# Designing a Minibinder Against a PBP-Family Phospholipid-Binding Protein

The binder covered a short, leucine-rich helix near the target's N-terminus and a neighbouring spread of loops, where hydrophobic side chains lay among arginines. The target was a phospholipid-binding protein of the PBP family from Actinomycetota, and the binder was a 64-residue miniprotein with three helices. All structures and binding outcomes here were computed, and none was measured.

Target sequence: MPANPLGLLLRGRRAGHRTLAWADPGLDAPETFALTSPAFDNGAPIPDRHRGRLRGPNVSPALSWTTPPAETRELVLIVQDPDVPFSRPATHALAVGIDPAAHGIPENGLAEPSPVRGIRHGRGGFGRRGYAGPLPIRSHGAHTYAFQLFALDESIDLPASFTLADTLRAMRGHVIARARLDGTYEIR

Starting binder sequence: MRRRKLSEKEILRRLKALVKRPKPGKKTVEFFEKILEFAVENGLLTPEDEEEFKALIAMLKAER

The predicted pose of the binder on its target:
Amino acid sequence: MPANPLGLLLRGRRAGHRTLAWADPGLDAPETFALTSPAFDNGAPIPDRHRGRLRGPNVSPALSWTTPPAETRELVLIVQDPDVPFSRPATHALAVGIDPAAHGIPENGLAEPSPVRGIRHGRGGFGRRGYAGPLPIRSHGAHTYAFQLFALDESIDLPASFTLADTLRAMRGHVIARARLDGTYEIR
Amino acid sequence: MRRRKLSEKEILRRLKALVKRPKPGKKTVEFFEKILEFAVENGLLTPEDEEEFKALIAMLKAER
Repeated sequence: MPANPLGLLLRGRRAGHRTLAWADPGLDAPETFALTSPAFDNGAPIPDRHRGRLRGPNVSPALSWTTPPAETRELVLIVQDPDVPFSRPATHALAVGIDPAAHGIPENGLAEPSPVRGIRHGRGGFGRRGYAGPLPIRSHGAHTYAFQLFALDESIDLPASFTLADTLRAMRGHVIARARLDGTYEIR
Repeated sequence: MRRRKLSEKEILRRLKALVKRPKPGKKTVEFFEKILEFAVENGLLTPEDEEEFKALIAMLKAER
């Protein structure tokens, strides 16, 4: 199959890791706990099982975390692709209400509606709530999917329908720890 | 009047020129829509690649 000429010509255009929620100074905090997945190691390829709905089953990976600070009231997960050829990253998941004491989210736990008590999804960049798996432009090179988990010292109050901007605004001043897991995906 | 058919080489040159345009700032959606429109009109994309690129443009629109 010949290469996708849009992917090739756009290869040098990437939002950049500086555009991630992780890079926002208002969300900076010590990395005092860890986020992992049994599905992939940090920096490694994400299995096809977790690929986005247009081409794959769109099953969210299982996640596990170590104990966040004792004052943690809520965790927030933001999954973003900083390698899209735009000025801002693509948001693949926006989940709030995560119980820090659960120490993980099972496979497909980021479905909409979530089978996990307390989890609510904000509107992602693909116009739907819930996990949207990798779907990078073919021939554009490898894309990073940054799973960014933030520990908050209070529960945030968000409307029934909320955006990434709403969430970031509510989190500022309340992030006491954070953890990150990167996976990659490439369509040749 | 007879319309001149562009060679594959000329089509790719024009696509490259569209991609190289200065970043338009607040007209980012229109920038990528024009690139997609040109590529589709000239048969450069598989149906799957077209669908994926449309989804990415839809994401840009949703960000406001």

In the starting model, binder helices 1 and 2 lay against the target helix bearing Leu6, Leu9 and Leu10. Binder helix 3 ran across the target loops carrying Arg55, Phe86, Phe126 and Ile137. A script chose the replacements, all in the binder, and each variant was compared with its parent, the best design up to that point.

## 1. L56T

What L56T did to predicted binding was reduce it sharply. In the parent, Leu56 on binder helix 3 packed against target Phe86 and Ile137, but the variant could not be placed reliably on the target. Threonine is shorter, and its branched side chain is less suited to helices, so it may have left this site poorly filled. The parent was kept.

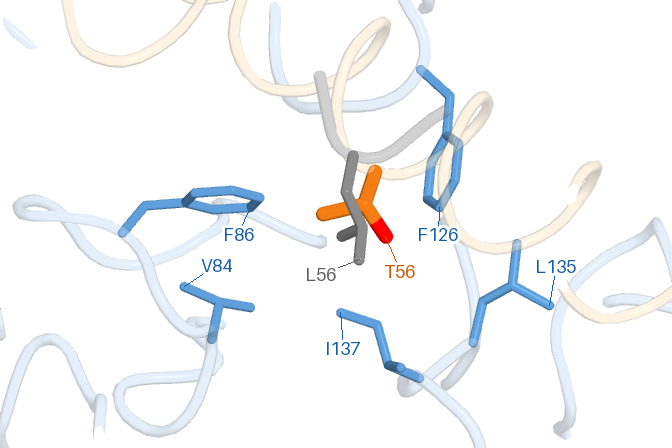
L56T is shown with the old side chain in gray, the new one in orange, and target residues, including Phe86 and Ile137, in blue. Each close-up shows one of several predicted models, with close polar atoms joined by dashes; some don't hold up in repeat predictions, and the text doesn't count them.

## 2. K20D

The K20D variant looked like a better binder than the parent in the prediction. Lys20, on binder helix 1, had only grazed target Arg13, and Asp20 made no lasting contact. The contacts therefore did not explain the gain, although replacing a positive charge with a negative one near an arginine may have helped. This variant became the parent.

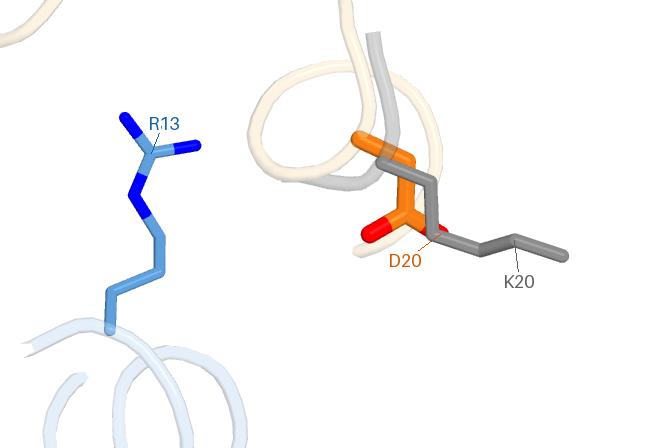
K20D is shown near target Arg13.

## 3. M59Q

Bearing M59Q, the binder was predicted to bind much less strongly. Met59 on binder helix 3 had rested against target Ala90, Gly125 and Phe126; with glutamine, no dependable complex emerged. The two side chains have similar reach, which suggested that a polar amide suited this patch poorly. Met59 stayed.

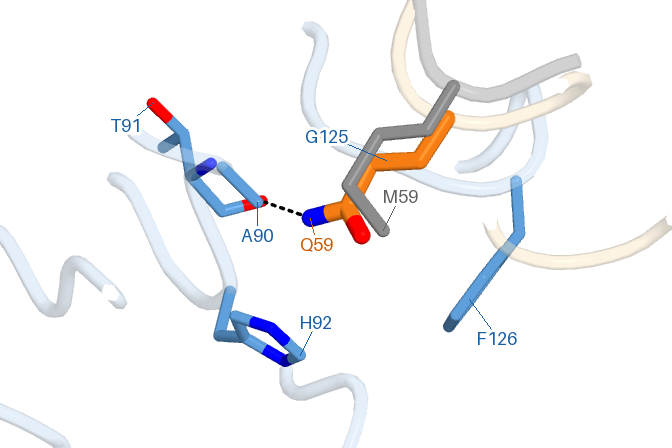
M59Q is shown with target Ala90, Thr91, His92, Gly125 and Phe126.

## 4. L15F, F32Y, I35V and E52K

Together, L15F, F32Y, I35V and E52K greatly reduced predicted binding, and the binder's position became uncertain. In the parent, binder Leu15 had packed against target Leu6 and Leu9, and binder Phe32 against target Leu10 and Phe86. Binder Ile35 had brushed target Leu6, while binder Glu52 formed a salt bridge with target Arg55. Lysine could have turned that attraction into repulsion, but no single replacement could be blamed. All were discarded.

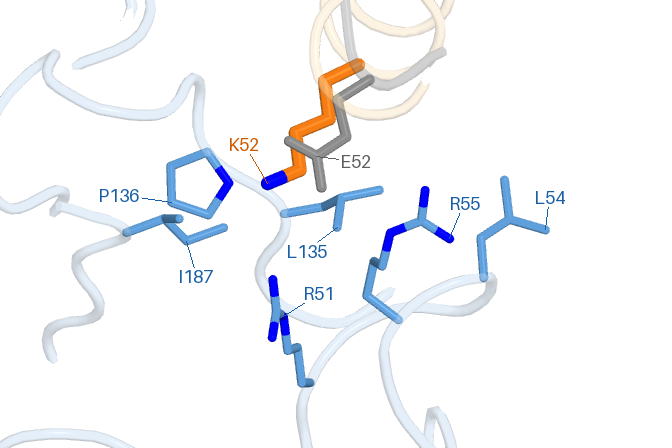
E52K is shown with target Leu54, Arg55, Leu135 and Pro136.

## 5. L56E

The L56E variant looked like a far worse binder in the calculation. Binder Glu56 still packed against target Phe86 and Ile137, as leucine had, but brought a negative charge close to target Asp81. Binder Lys23 also came near the like-charged target Arg13. Repulsion, along with the cost of burying a carboxylate among hydrophobic groups, probably outweighed the retained packing. The parent stood.

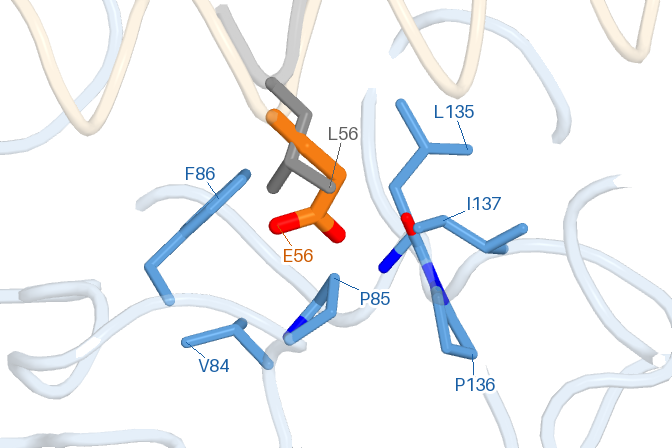
L56E is shown with target Val84, Phe86, Leu135 and Ile137.

## 6. L15Y

With L15Y, the binder was expected to hold the target far more weakly. Leu15 on binder helix 1 had nestled against target Leu6 and Leu9, and the tyrosine variant gave no trustworthy arrangement. A broad ring with a hydroxyl may have fitted badly against those leucines. Leu15 was retained.

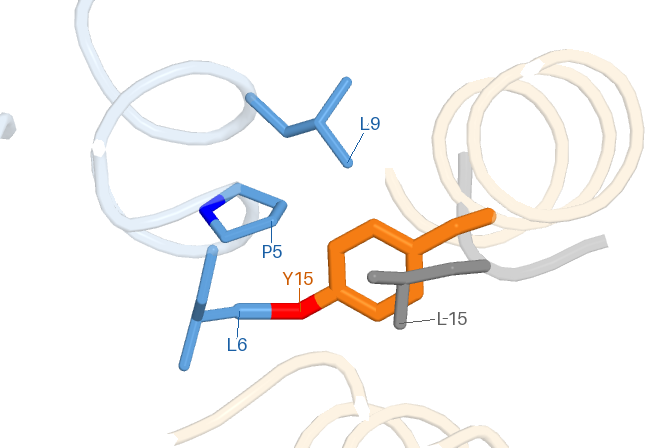
L15Y is shown with target Pro5, Leu6 and Leu9.

## 7. A58M

What A58M did to predicted binding was essentially nothing. Neither alanine nor methionine at this position on binder helix 3 touched the target consistently. Added hydrophobic bulk presumably offered little without a surface to pack against, and the replacement was not carried forward.

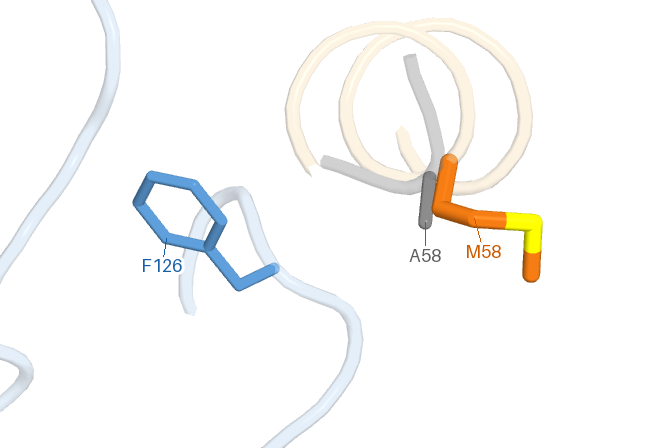
A58M is shown near target Phe126.

## 8. L15I, R21Q, F32M and A58Y

The variant combining L15I, R21Q, F32M and A58Y looked much worse than the parent in the model. Binder Ile15 kept target Leu9 but lost Leu6, and binder Gln21 skimmed target Arg13 as arginine had. Binder Met32 added target Pro85 to its Leu10 and Phe86 contacts, while binder Tyr58 reached target Phe126.

Elsewhere, binder Leu56 gained target Val84, and binder Leu60 hydrogen-bonded to the backbone of target Arg88. However, binder Val19 lost its packing on target Leu9, and binder Phe31 left target Arg13. New loop contacts apparently could not repay a looser hold around the target helix. The set was dropped.

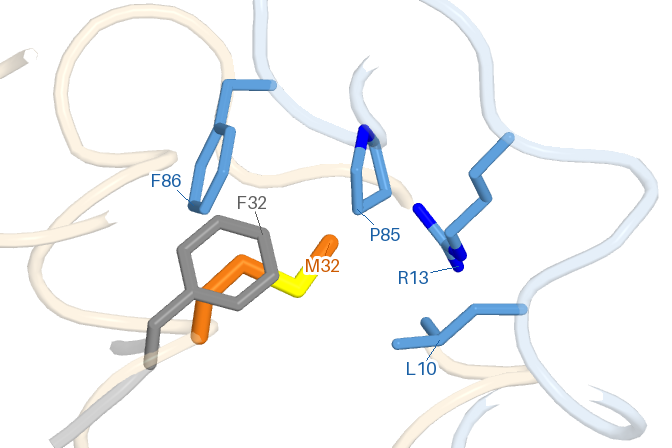
F32M is shown with target Leu10, Arg13, Pro85 and Phe86.

## 9. V19K, K23R, L56M and E63K

Carrying V19K, K23R, L56M and E63K, the binder was predicted to bind far less strongly, and no convincing complex was obtained. Binder Val19 had packed against target Leu9 and Leu10, and binder Leu56 against target Phe86 and Ile137. Binder Lys23 had made no stable contact, and binder Glu63 only fleeting ones. Putting lysine against the target leucines was a plausible cause, though it was not isolated. The parent remained.

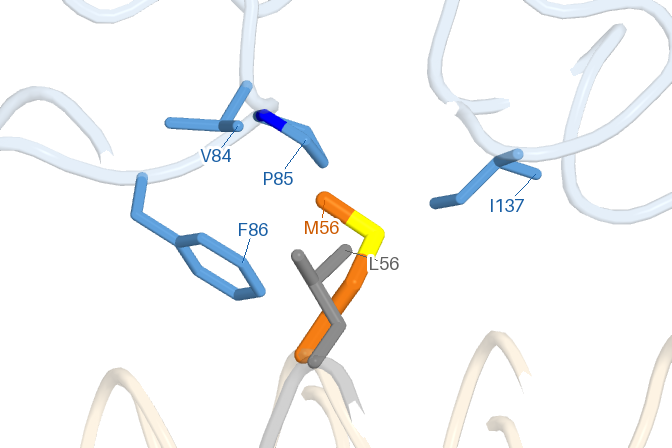
L56M is shown with target Val84, Pro85, Phe86 and Ile137.

## 10. F32M

On its own, F32M cut predicted binding steeply and left the binder's placement unresolved. Phe32 on binder helix 2 had spanned target Leu10 and Phe86, linking the target helix to a loop. Methionine reached both in variant 8, so reach alone seemed insufficient; the rigid aromatic ring may have mattered. Phe32 was kept.

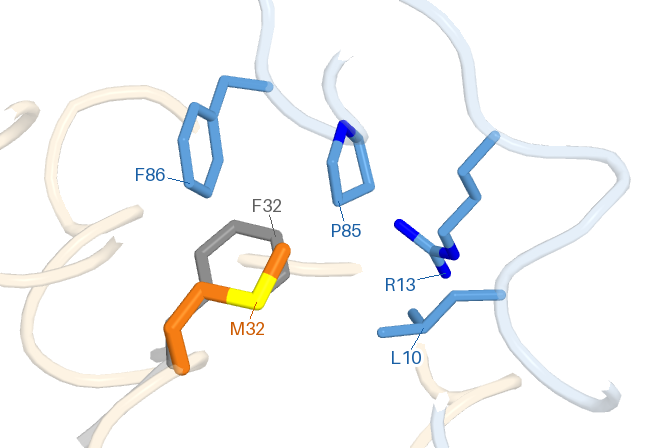
F32M is shown with target Leu10, Arg13, Pro85 and Phe86.

## 11. F31E

The F31E variant looked, by computation, like a much poorer binder. Phe31 on binder helix 2 had packed against target Arg13. Glutamate might in principle pair with arginine, yet no well-defined complex formed. The ring may have offered a better face for the arginine, or supported the binder's own fold. The replacement was set aside.

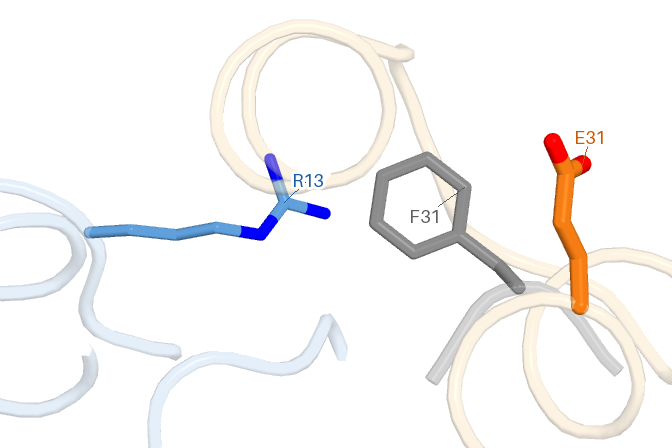
F31E is shown beside target Arg13.

## 12. L56H

Bearing L56H, the binder was predicted to bind more strongly. Binder His56 preserved the packing on target Phe86 and Ile137, and added both packing against target Leu135 and a hydrogen bond to its backbone. Binder Glu52 also gained a hydrogen bond to the backbone of target Arg138.

Histidine likely suited the site because it combined more bulk than threonine with a hydrogen-bond donor, without glutamate's negative charge. This variant became the parent, carrying K20D and L56H.

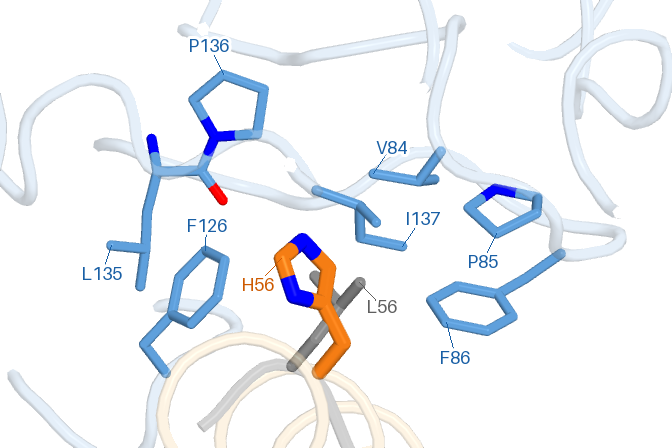
L56H is shown with target Phe86, Phe126, Leu135 and Ile137.

## 13. K16R

What K16R did to predicted binding was lower it severely. Lys16 on binder helix 1 had packed against target Leu9, and the arginine variant could not be positioned with any certainty. The charge was conserved, and the known contact did not account for so large a loss. Lys16 stayed.

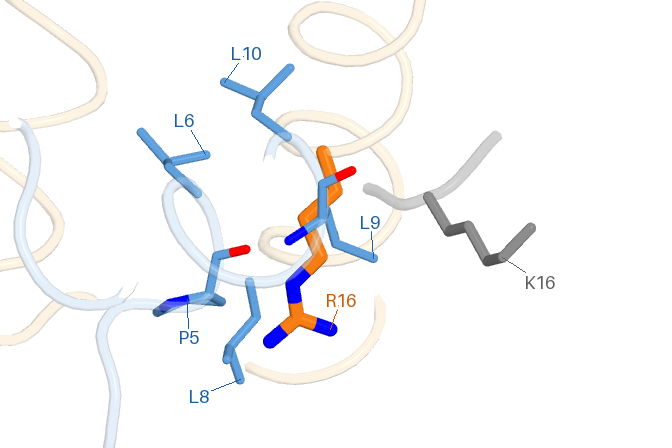
K16R, laid onto the parent's pose, is shown with target Pro5, Leu6, Leu8, Leu9 and Leu10.

## 14. L15G, L45V, E52A and A62E

The variant with L15G, L45V, E52A and A62E looked far weaker than the parent in the prediction. Binder Gly15 lost leucine's packing on target Pro5 and Leu6 and scarcely reached Leu9, although binder Val45 still met target Leu6. Binder Ala52 gave up the salt bridge to target Arg55 and the hydrogen bond to Arg138. Binder Glu62 gained a salt bridge with target Arg123.

Binder Leu12, Lys16 and Phe32 also lost contacts with the target helix. That erosion may have outweighed scattered gains elsewhere, and none of the replacements was kept.

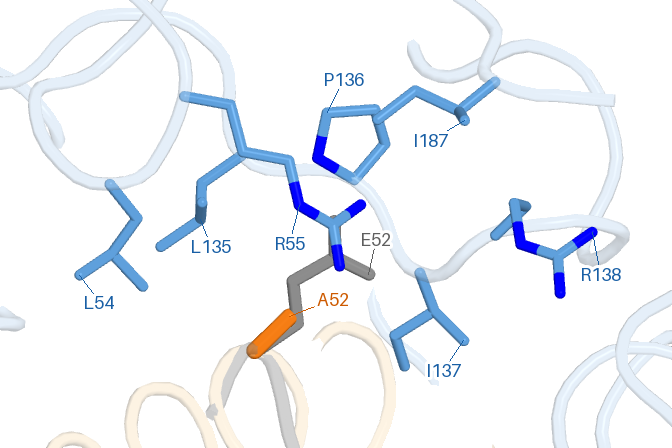
E52A is shown with target Arg55, Leu135, Ile137 and Arg138.

## 15. T28A, E52V, A62R and E63M

With T28A, E52V, A62R and E63M, the binder was expected to bind more strongly. Binder position 28 had no steady target contact before or after. Binder Val52 traded glutamate's bonds to target Arg55 and Arg138 for packing on target Leu135 and Ile137. Binder Arg62 reached target Gly127, where alanine had made no regular contact. Binder Met63 packed against target Arg88 and formed a backbone hydrogen bond with it, whereas glutamate had only brushed it.

Binder Val19 also regained a backbone hydrogen bond with target Arg13, and binder Ile35 packed on target Leu6. Broader packing may have repaid the lost salt bridge, but the credit belonged to the whole set, which entered the new parent.

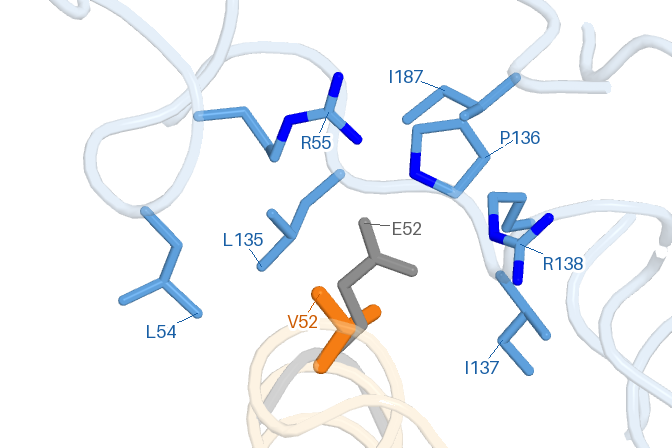
E52V is shown with target Arg55, Leu135, Ile137 and Arg138.

## 16. F32L

F32L reduced predicted binding. Binder Leu32 kept target Phe86 but no longer touched target Leu10, and binder Lys23 moved close to the like-charged target Arg13. As with methionine, hydrophobicity alone seemed unable to stand in for the phenylalanine ring. The parent was retained.

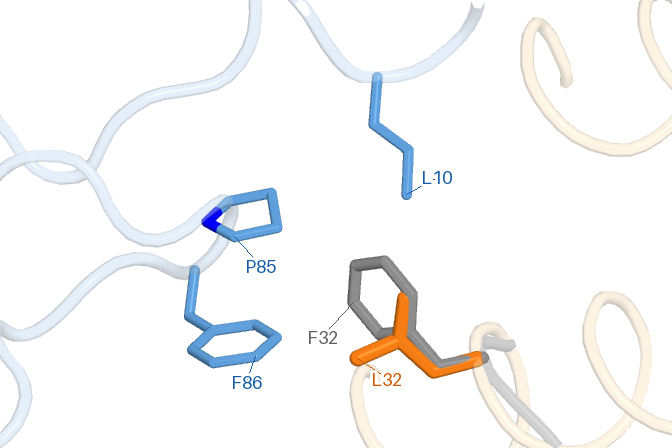
F32L is shown with target Leu10, Pro85 and Phe86.

## What the predictions favored

The best design overall was variant 15, carrying K20D, T28A, E52V, L56H, A62R and E63M. It was predicted to bind far better than the starting design, and its interface was modelled with confidence.

Final binder sequence: MRRRKLSEKEILRRLKALVDRPKPGKKAVEFFEKILEFAVENGLLTPEDEEVFKAHIAMLKRMR

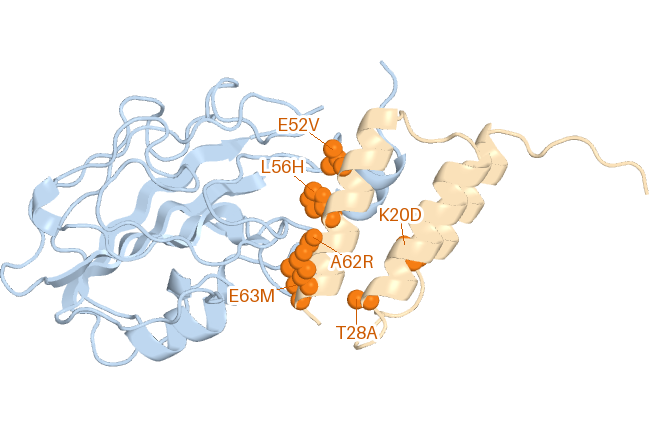
The final complex is shown with the target in pale blue, the binder in pale orange, and side chains that differ from the start as orange spheres.

Against the target's leucine-rich helix, the predictions favored close hydrophobic packing from binder Leu15 and Val19, supported by Phe53, with lysine preferred to arginine at position 16. They favored phenylalanine at binder position 31, against target Arg13, and at position 32, between target Leu10 and Phe86.

Across the target loops, they favored a side chain at binder position 56 that could both pack and donate a hydrogen bond, as histidine did, and nonpolar methionine at position 59. Binder Val52, Arg62 and Met63 were supported only as a group with Ala28. At the edge, binder Glu48 and Asp49 paired with target Arg55 and Arg138, though neither was varied, and aspartate was preferred to lysine at binder position 20.

The predictions argued against tyrosine at binder position 15, loss of the rings at 31 or 32, a short or acidic side chain at 56, and a polar amide at 59. Variants that added loop contacts while loosening their hold on the target helix also fared poorly.